Mutations in a nanobody modelled against bacterial TsaE

A glutamate projects from a helix of the bacterial tRNA threonylcarbamoyladenosine biosynthesis protein TsaE, placing a negative charge among leucine, isoleucine and valine side chains. This patch and the neighbouring loops formed the target site for a nanobody. All structures and outcomes were computed, so each change in binding is a prediction and not a measurement.

Target sequence: MSTKKKLNLPQEFLTSSPEETYLLAKKFVRHFLAKREASAKKRGATLICLEGELGSGKTVFVQGLADGLGVKERILSPTFVIFKKFKLAGLKGTKKEKKGLVKWENFYHFDCYRINEPAELLALGFENIIVFPGNIVCLEWPQKIKKILSGEVFWLKFEIVGKNKRKIFFSKKFF

Starting nanobody: DVQLQASGGGSVQAGGSLRLSCVASQNVFDGLLVGWYRQVPGSQRERVALILGGVIFYAGSVEGRFTISRDNAKNSIYLQMNNLKPEDSAVYYCRAYKGRDYWGQGTQVTVSS

Here is the predicted structure of the unmutated complex.
């Protein structure tokens, strides 16, 4: 098994199975999260927005992200409860070298499918979640809450392009 | 470093009005989030009024009575509080998020029946 080159955004990927989508998410963690430097200009949480239709691979991608972050719990889309929070002990394989790097503390998985307006997320304390730099926040159906997004956001668009084939477009958006 | 200074608290009779002010040492009120929160001793801090991404939200308990506003030229936000009730007694904190999260030191509001 060979390690591939760095991921450069924007970039498009094709996957031919749920396992390939899962592994792509673990690669995302290694390239963009494991060595993310704390900015001299502080920023809020790292937001990873997953846009795509039902069955397009979003939840499988979240499962891969969670595994790459060391989350042990089973990952299911939290459609009815809106979100789940997972404590992080630290990224797998990371040495104790931490100077200048973000210390990840929590992984949040939001599913905004049933949200009708952004105000519904405020009842859950969303404004406190997105300002904390130790949080990684993964959002399914992010178009429902675009009004309350700000700054640089990872925006991943999932398309079904065949029976087991998915196209995943990695980009950054600025709001 | 940015400092937020809240003021305008005090004691008033039920039904009265107060206007809270929060002045920032630098322009941070044109960012994503500005708001007012309150806390009664022994309780968690609760949202009172918030401007998030240009959209205004009020807690149900204050809607129609309180108005958040901002004056970016003066680096200030305000909370006009009308028809005050004893339940509104709390320490009120201003907040701004613009790349970083900033909180004021609080100003006490006491409403007597």
């Amino acid at each position: 098994m060979s390690t591939k080159k760095k991921l450069n955004l924007p970039q498009e990927f094709l996957t031919s199975s749920p396992e390939e989508t899962y592994l792509l998410a673990k690669k995302f963690v290694r390239h963009f999260l494991a060595k993310r430097e704390a900015s001299a200009k502080k920023r809020g949480a790292t937001l990873i927005c997953l846009e795509g239709e039902l069955g397009s691979g979003k939840t499988v991608f979240v499962q891969g992200l969670a595994d790459g972050l060391g989350v042990k719990e089973r990952i299911l889309s939290p459609t009815f409860v809106i979100f789940k929070k997972f404590k992080l002990a630290g990224l797998k394989g990371t040495k104790k070298e931490k100077k200048g790097l973000v210390k990840w503390e929590n992984f949040y998985h939001f599913d905004c499918y049933r949200i009708n307006e952004p105000a519904e997320l405020l009842a859950l304390g969303f404004e406190n979640i997105i300002v904390f730099p130790g949080n990684i926040v993964c959002l399914e159906w992010p178009q429902k809450i675009k009004k309350i997004l700000s700054g640089e956001v990872f925006w991943l668009k999932f398309e079904i392009v065949g029976k087991n084939k998915r196209k995943i477009f990695f980009s950054k958006k600025f709001f | 470093d940015v400092q937020l200074q809240a003021s305008g608290g005090g004691s008033v009779q039920a039904g009265g009005s107060l206007r809270l002010s929060c002045v920032a040492s630098q322009n941070v009120f044109d960012g994503l989030l500005v708001g007012w929160y309150r806390q009664v001793p022994g309780s968690q801090r609760e949202r009172v009024a918030l401007i998030l991404g240009g959209v205004i939200f009020y807690a149900g308990s204050v809607e129609g009575r309180f108005t958040i506003s901002r004056d970016n030229a003066k680096n200030s936000i305000y909370l006009q509080m009308n028809n005050l009730k004893p339940e509104d007694s709390a320490v009120y904190y201003c907040r701004a998020y613009k790349g970083r999260d900033y909180w004021g030191q609080g100003t006490q509001v006491t409403v007597s029946s």

Numbering is sequential along each chain and follows no antibody scheme. In the starting model the glutamate, target E127, formed a salt bridge with nanobody framework residue R47 and was flanked by nanobody L33 and L50. CDR2 lay across target A119, L122, K147 and I148, while CDR3 reached target N128 and V131. Each variant was made from the best design so far, called the parent, and compared with it.

The first variant combined L50I in CDR2 with Y97L in CDR3 and ranked lower than the parent. L50 had rested against target L122 and E127, while Y97 had touched target V131 and hydrogen-bonded to the backbone of target G44. Leucine has no hydroxyl for such a bond, and isoleucine branches closer to the main chain than leucine does. Either may have mattered, but the variant could not be placed reliably on the target.

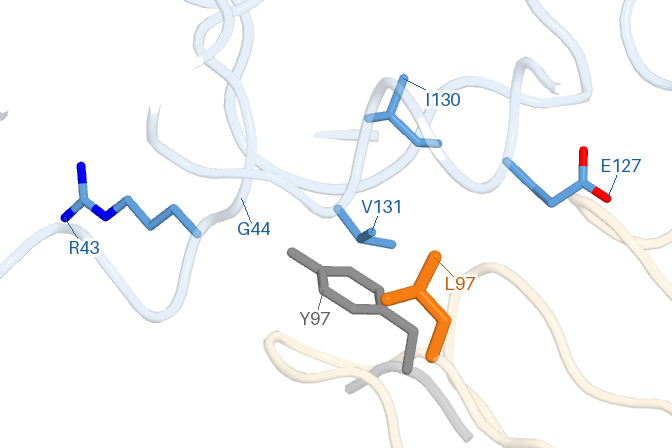
Y97L near target G44, E127 and V131, with the old side chain in gray, the new one in orange and target residues in blue. Dashes in these pictures mark polar contacts in a single prediction; only those that persist from model to model count as bonds in the text.

For L32I in CDR1 together with L50Y, the predicted effect was negative. L32 had contacted target I130 and S150, and the tyrosine put a large ring where L50 had fitted between target L122 and E127. Crowding was a possible cause, although no dependable model of the complex emerged.

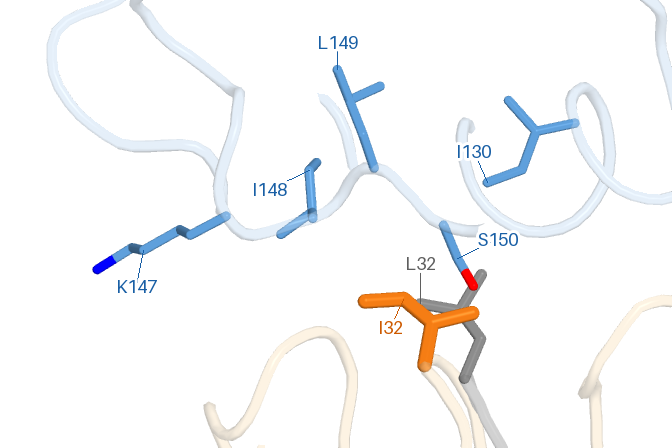
L32I with target I130, I148 and S150.

L50Y paired with L52V was predicted to weaken binding. In the parent, L52 of CDR2 lay against target I148, which the shorter valine might reach less easily. The binding geometry was uncertain, and this possible gap could not be separated from the added bulk at position 50.

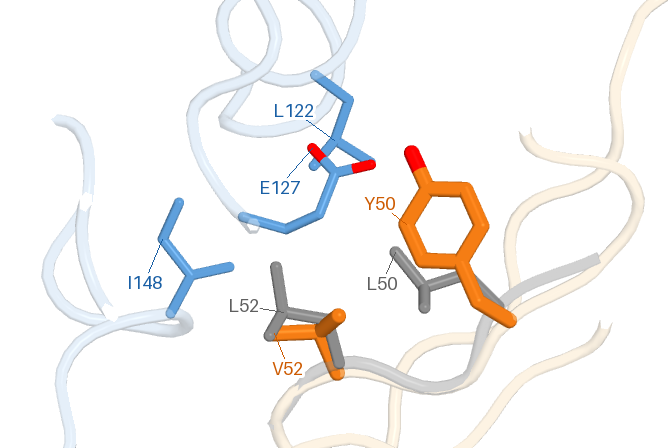
L52V and L50Y, overlaid on the parent's pose, with target L122, E127 and I148.

L32Y with G99E in CDR3 was predicted to be advantageous, and this variant became the parent. G99 had only grazed target K42, R43 and G44, whereas E99 contacted target G151. An acidic side chain might suit the nearby basic loop, although no salt bridge appeared. Y32 kept no consistent contact in place of those of L32. Nanobody R47 and L50 also lost their packing against target L122, as did F57 against target A119, so the contacts did not explain the gain.

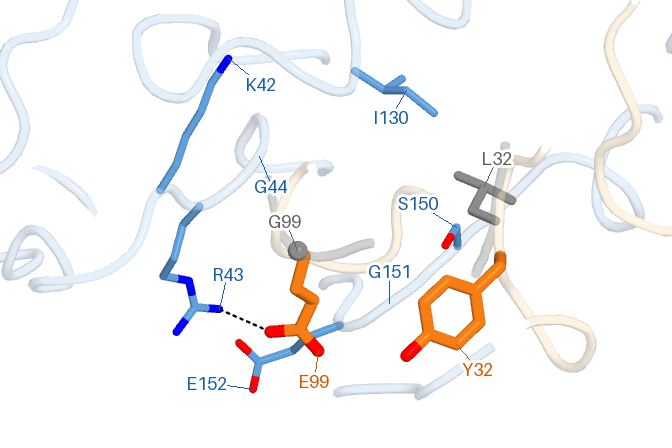
G99E and L32Y with target K42, R43, I130, S150 and G151.

The variant carrying L33V in CDR1 and R95L in CDR3 ranked far worse. L33 had lain against target E127. R95 only brushed target N128 and V131 in this parent, though it had hydrogen-bonded to N128 in the starting model. The mutations shortened one side chain and removed the charge and hydrogen-bond donors of the other, and no credible bound arrangement remained.

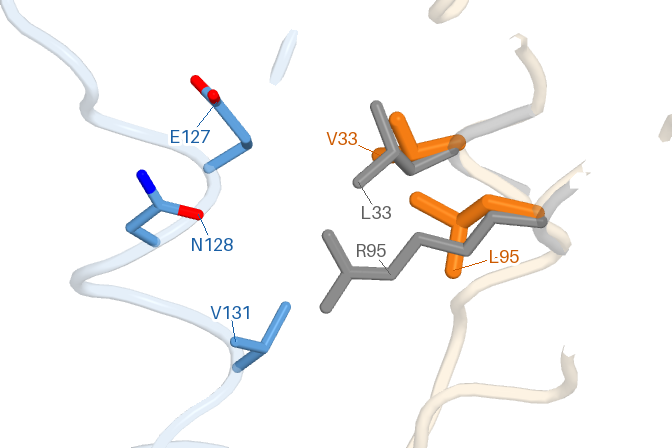
L33V and R95L, overlaid on the parent's pose, with target E127, N128 and V131.

G53R and F57Y, both in CDR2, were predicted to be tolerated, with about the same rank as the parent, which was retained. G53 had scarcely reached target K147. The arginine lay along that residue and hydrogen-bonded to the backbone of target K147 and L149, and nanobody L52 also gained contact with K147. Y57 touched target L122 and A123 just as F57 had. The added contacts thus brought no net predicted benefit in this combination.

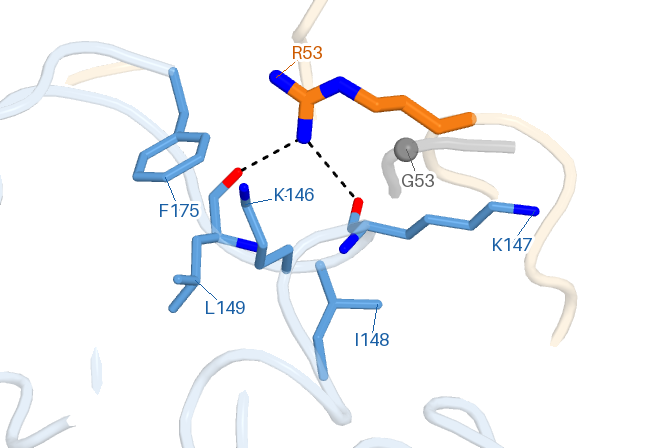
G53R with target K146, K147, L149 and F175.

L50Y with K98N in CDR3 was predicted to be strongly damaging. L50 had contacted target E127, while K98 had made only glancing contact with target S150 and F175. The variant had no well-defined position on the target. Its resemblance to the earlier L50Y variants suggested that a ring fits poorly beside the glutamate, though K98N may have contributed.

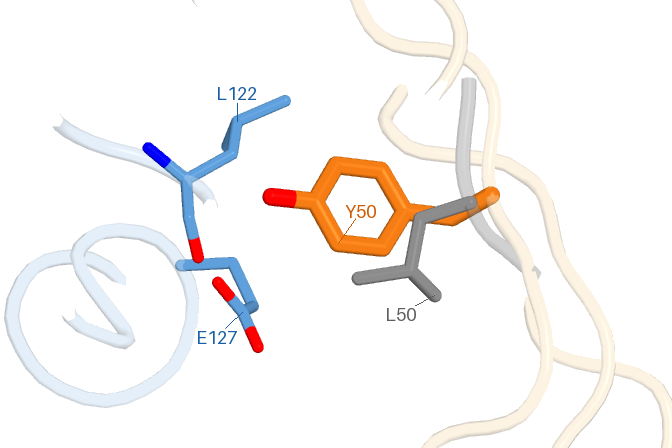
L50Y, overlaid on the parent's pose, with target L122 and E127.

Combining G53W with F57Y gave a variant that ranked lower. Unlike glycine, W53 pressed against target K147 and I148 and hydrogen-bonded to the K147 backbone, while Y57 shifted from target A123 toward A119. Nanobody Y37 gained a hydrogen bond to target E127 and R47 regained contact with target L122, but V55 lost target I148. This variant differed from the G53R and F57Y variant only at position 53, so arginine was favored over tryptophan there, perhaps because a flexible side chain with several donors better matches exposed backbone.

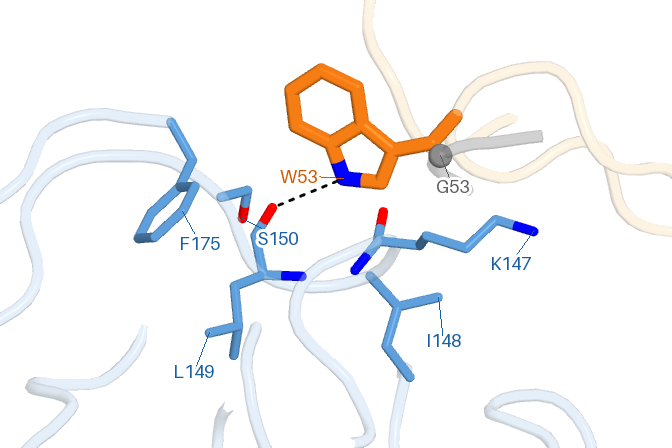
G53W with target K147, I148 and L149.

The predicted effect of G53L with V55T was strongly negative. V55 of CDR2 had sat in a largely nonpolar patch formed by target P118, A119, L122, K147 and I148. Threonine brought a hydroxyl to that patch without extending the reach, and leucine at 53 offered no side-chain donor to the target backbone. Both explanations remained tentative because the complex could not be modelled with confidence.

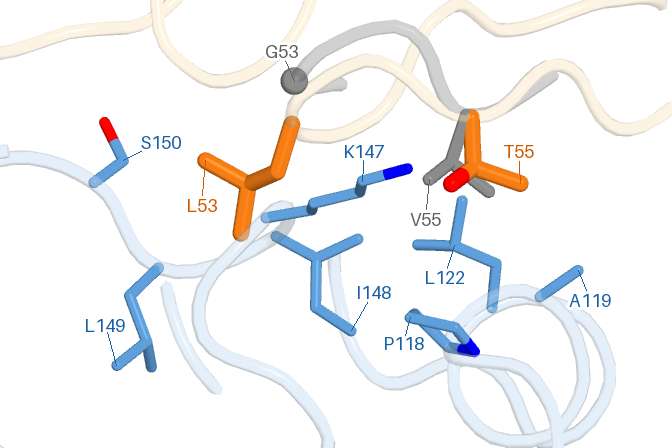
V55T and G53L, overlaid on the parent's pose, with target P118, A119, L122, K147 and I148.

L33V with R95K ranked far lower. Lysine preserved the positive charge near target N128 and V131, yet, as with L33V and R95L, no reliable pose was found. The shared shortening of L33 beside target E127 could account for both results, as could a need for the longer, forked end of arginine.

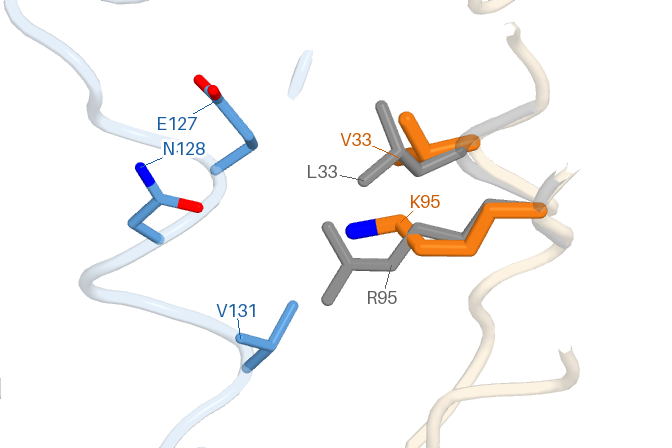
L33V and R95K, overlaid on the parent's pose, with target E127, N128 and V131.

F57L together with R95Y was predicted to weaken binding greatly. The first mutation removed the ring that had covered target L122 and A123, and the second placed a rigid, uncharged ring near target N128. The placement of the nanobody became uncertain, and neither mutation could be singled out.

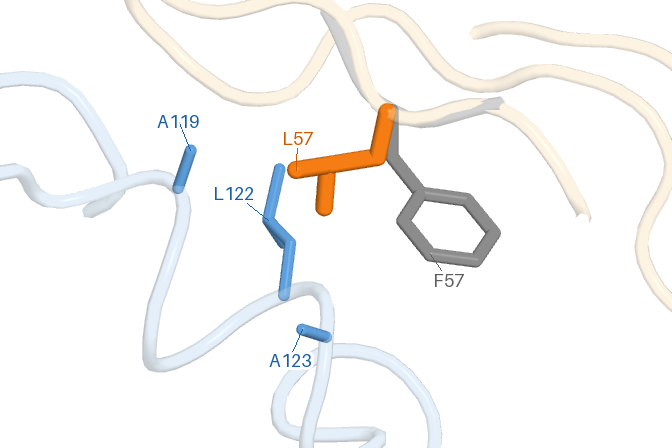
F57L, overlaid on the parent's pose, with target A119, L122 and A123.

L52I with G53R was predicted to strengthen binding, and both mutations were carried forward. I52 kept the contact of L52 with target I148 but not that with target L122. In place of the marginal glycine contact, R53 hydrogen-bonded to the backbone of target K147 and L149 and lay against target K147 and F175. Nanobody Y97 gained contact with target I130, and K98 bonded to the backbone of target F175. Since G53R had been neutral alongside F57Y, its value may depend on its neighbours.

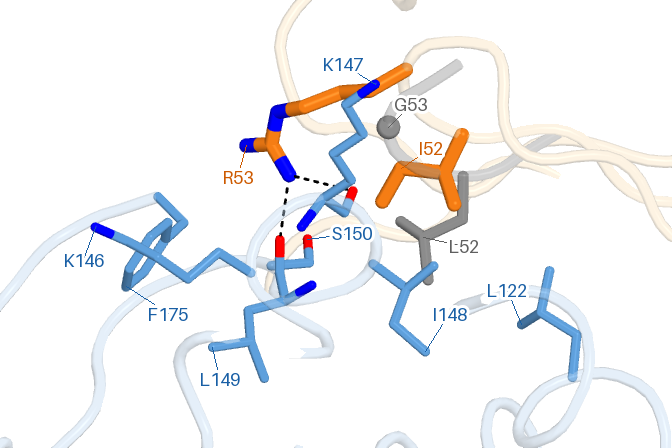
L52I and G53R with target L122, K147, I148, L149 and F175.

The variant with V55Y and F57Y ranked higher and became the parent. Y55 retained the valine's packing against target P118, K147 and I148, added target L122 and hydrogen-bonded to the backbone of target A119. A ring bearing a hydroxyl plausibly suits this nonpolar patch with its accessible main chain. Y57 kept target L122 and exchanged A123 for A119. Nanobody Y32 now contacted target I130 and V131 and bonded to the backbone of target I148. These gains came at the cost of hydrogen bonds from nanobody G31 to target S150 and from Y97 to target I130, and of R53 packing on target K147.

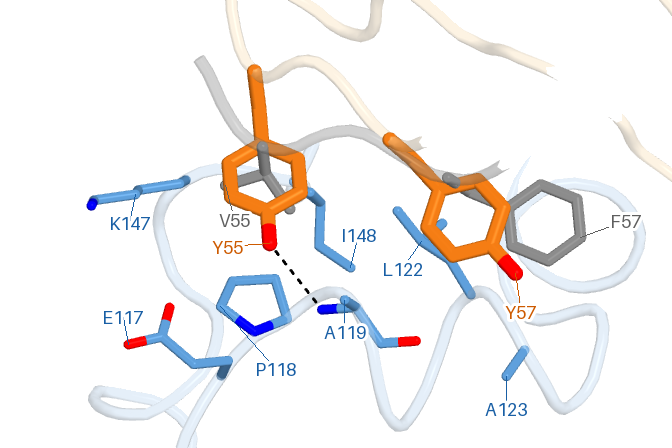
V55Y and F57Y with target P118, A119, L122, K147 and I148.

L33I with E99K was predicted to be highly damaging. I33 still touched target E127, but K99 had no stable partner, whereas E99 had lightly contacted target R43. Nanobody Y32 lost its packing against target V131 and I148, and R47 lost its hydrogen bond to the backbone of target A123. Charge repulsion near the target arginine, or a shift of CDR1 caused by the differently branched isoleucine, may have been responsible.

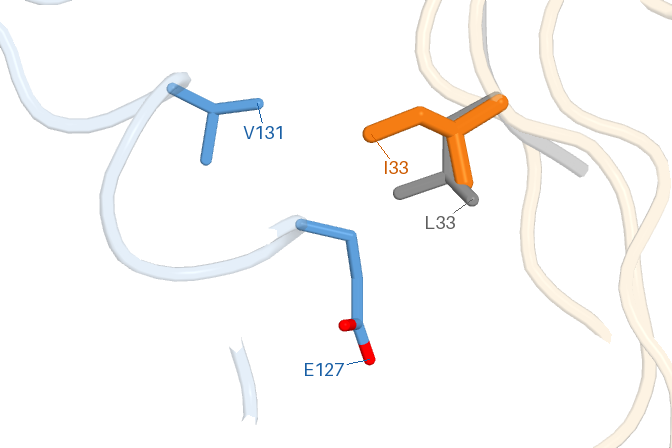
L33I with target E127 and V131.

R53L with R95K ranked far worse. In the parent, R53 hydrogen-bonded to the backbone of target K146, K147 and L149 and touched target F175, while R95 bonded to target N128. Leucine cannot make those side-chain bonds, and lysine may reproduce the arginine's geometry poorly. No trustworthy pose was available to distinguish the two effects.

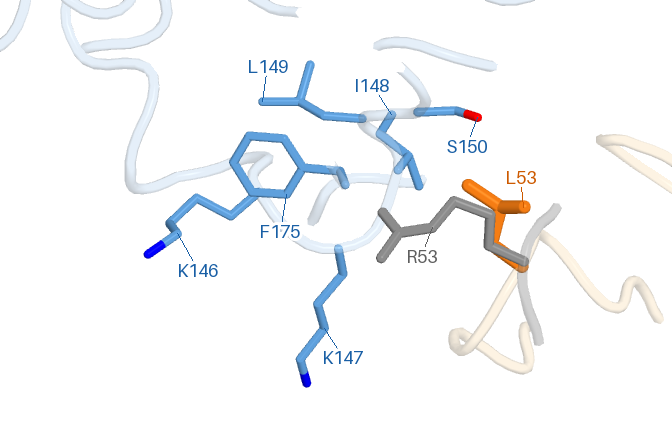
R53L with target K146, K147, L149 and F175.

The best design carried L32Y, L52I, G53R, V55Y, F57Y and G99E. It ranked far better than the starting nanobody, and its interface was predicted with confidence.

Final nanobody: DVQLQASGGGSVQAGGSLRLSCVASQNVFDGYLVGWYRQVPGSQRERVALIIRGYIYYAGSVEGRFTISRDNAKNSIYLQMNNLKPEDSAVYYCRAYKERDYWGQGTQVTVSS

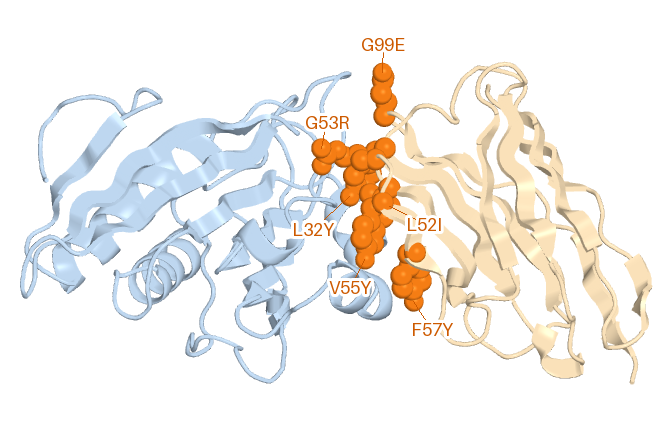
The final complex, with the target in pale blue, the nanobody in pale orange and side chains differing from the start as orange spheres.

Taken together, the predictions favored a binder that surrounds target E127 with a salt bridge from R47, a hydrogen bond from Y37 and leucines at 33 and 50. Over the nonpolar surface of target P118, A119, L122 and I148, they favored isoleucine at 52 and tyrosines at 55 and 57. Arginine at 53 supplied donors to the backbone of target K146, K147 and L149. Tyrosines at 32 and 97 covered target I130 and V131, and arginine at 95 bonded to target N128. Glutamate was the favored residue at 99, although it made little direct contact.

The predictions argued against replacing L33, L50 or R95, against tryptophan or leucine at 53, and, on thinner evidence, against threonine at 55, leucine at 57 or 97 and lysine at 99. Because every variant carried a pair of mutations, most of these preferences describe combinations and remain uncertain for individual residues.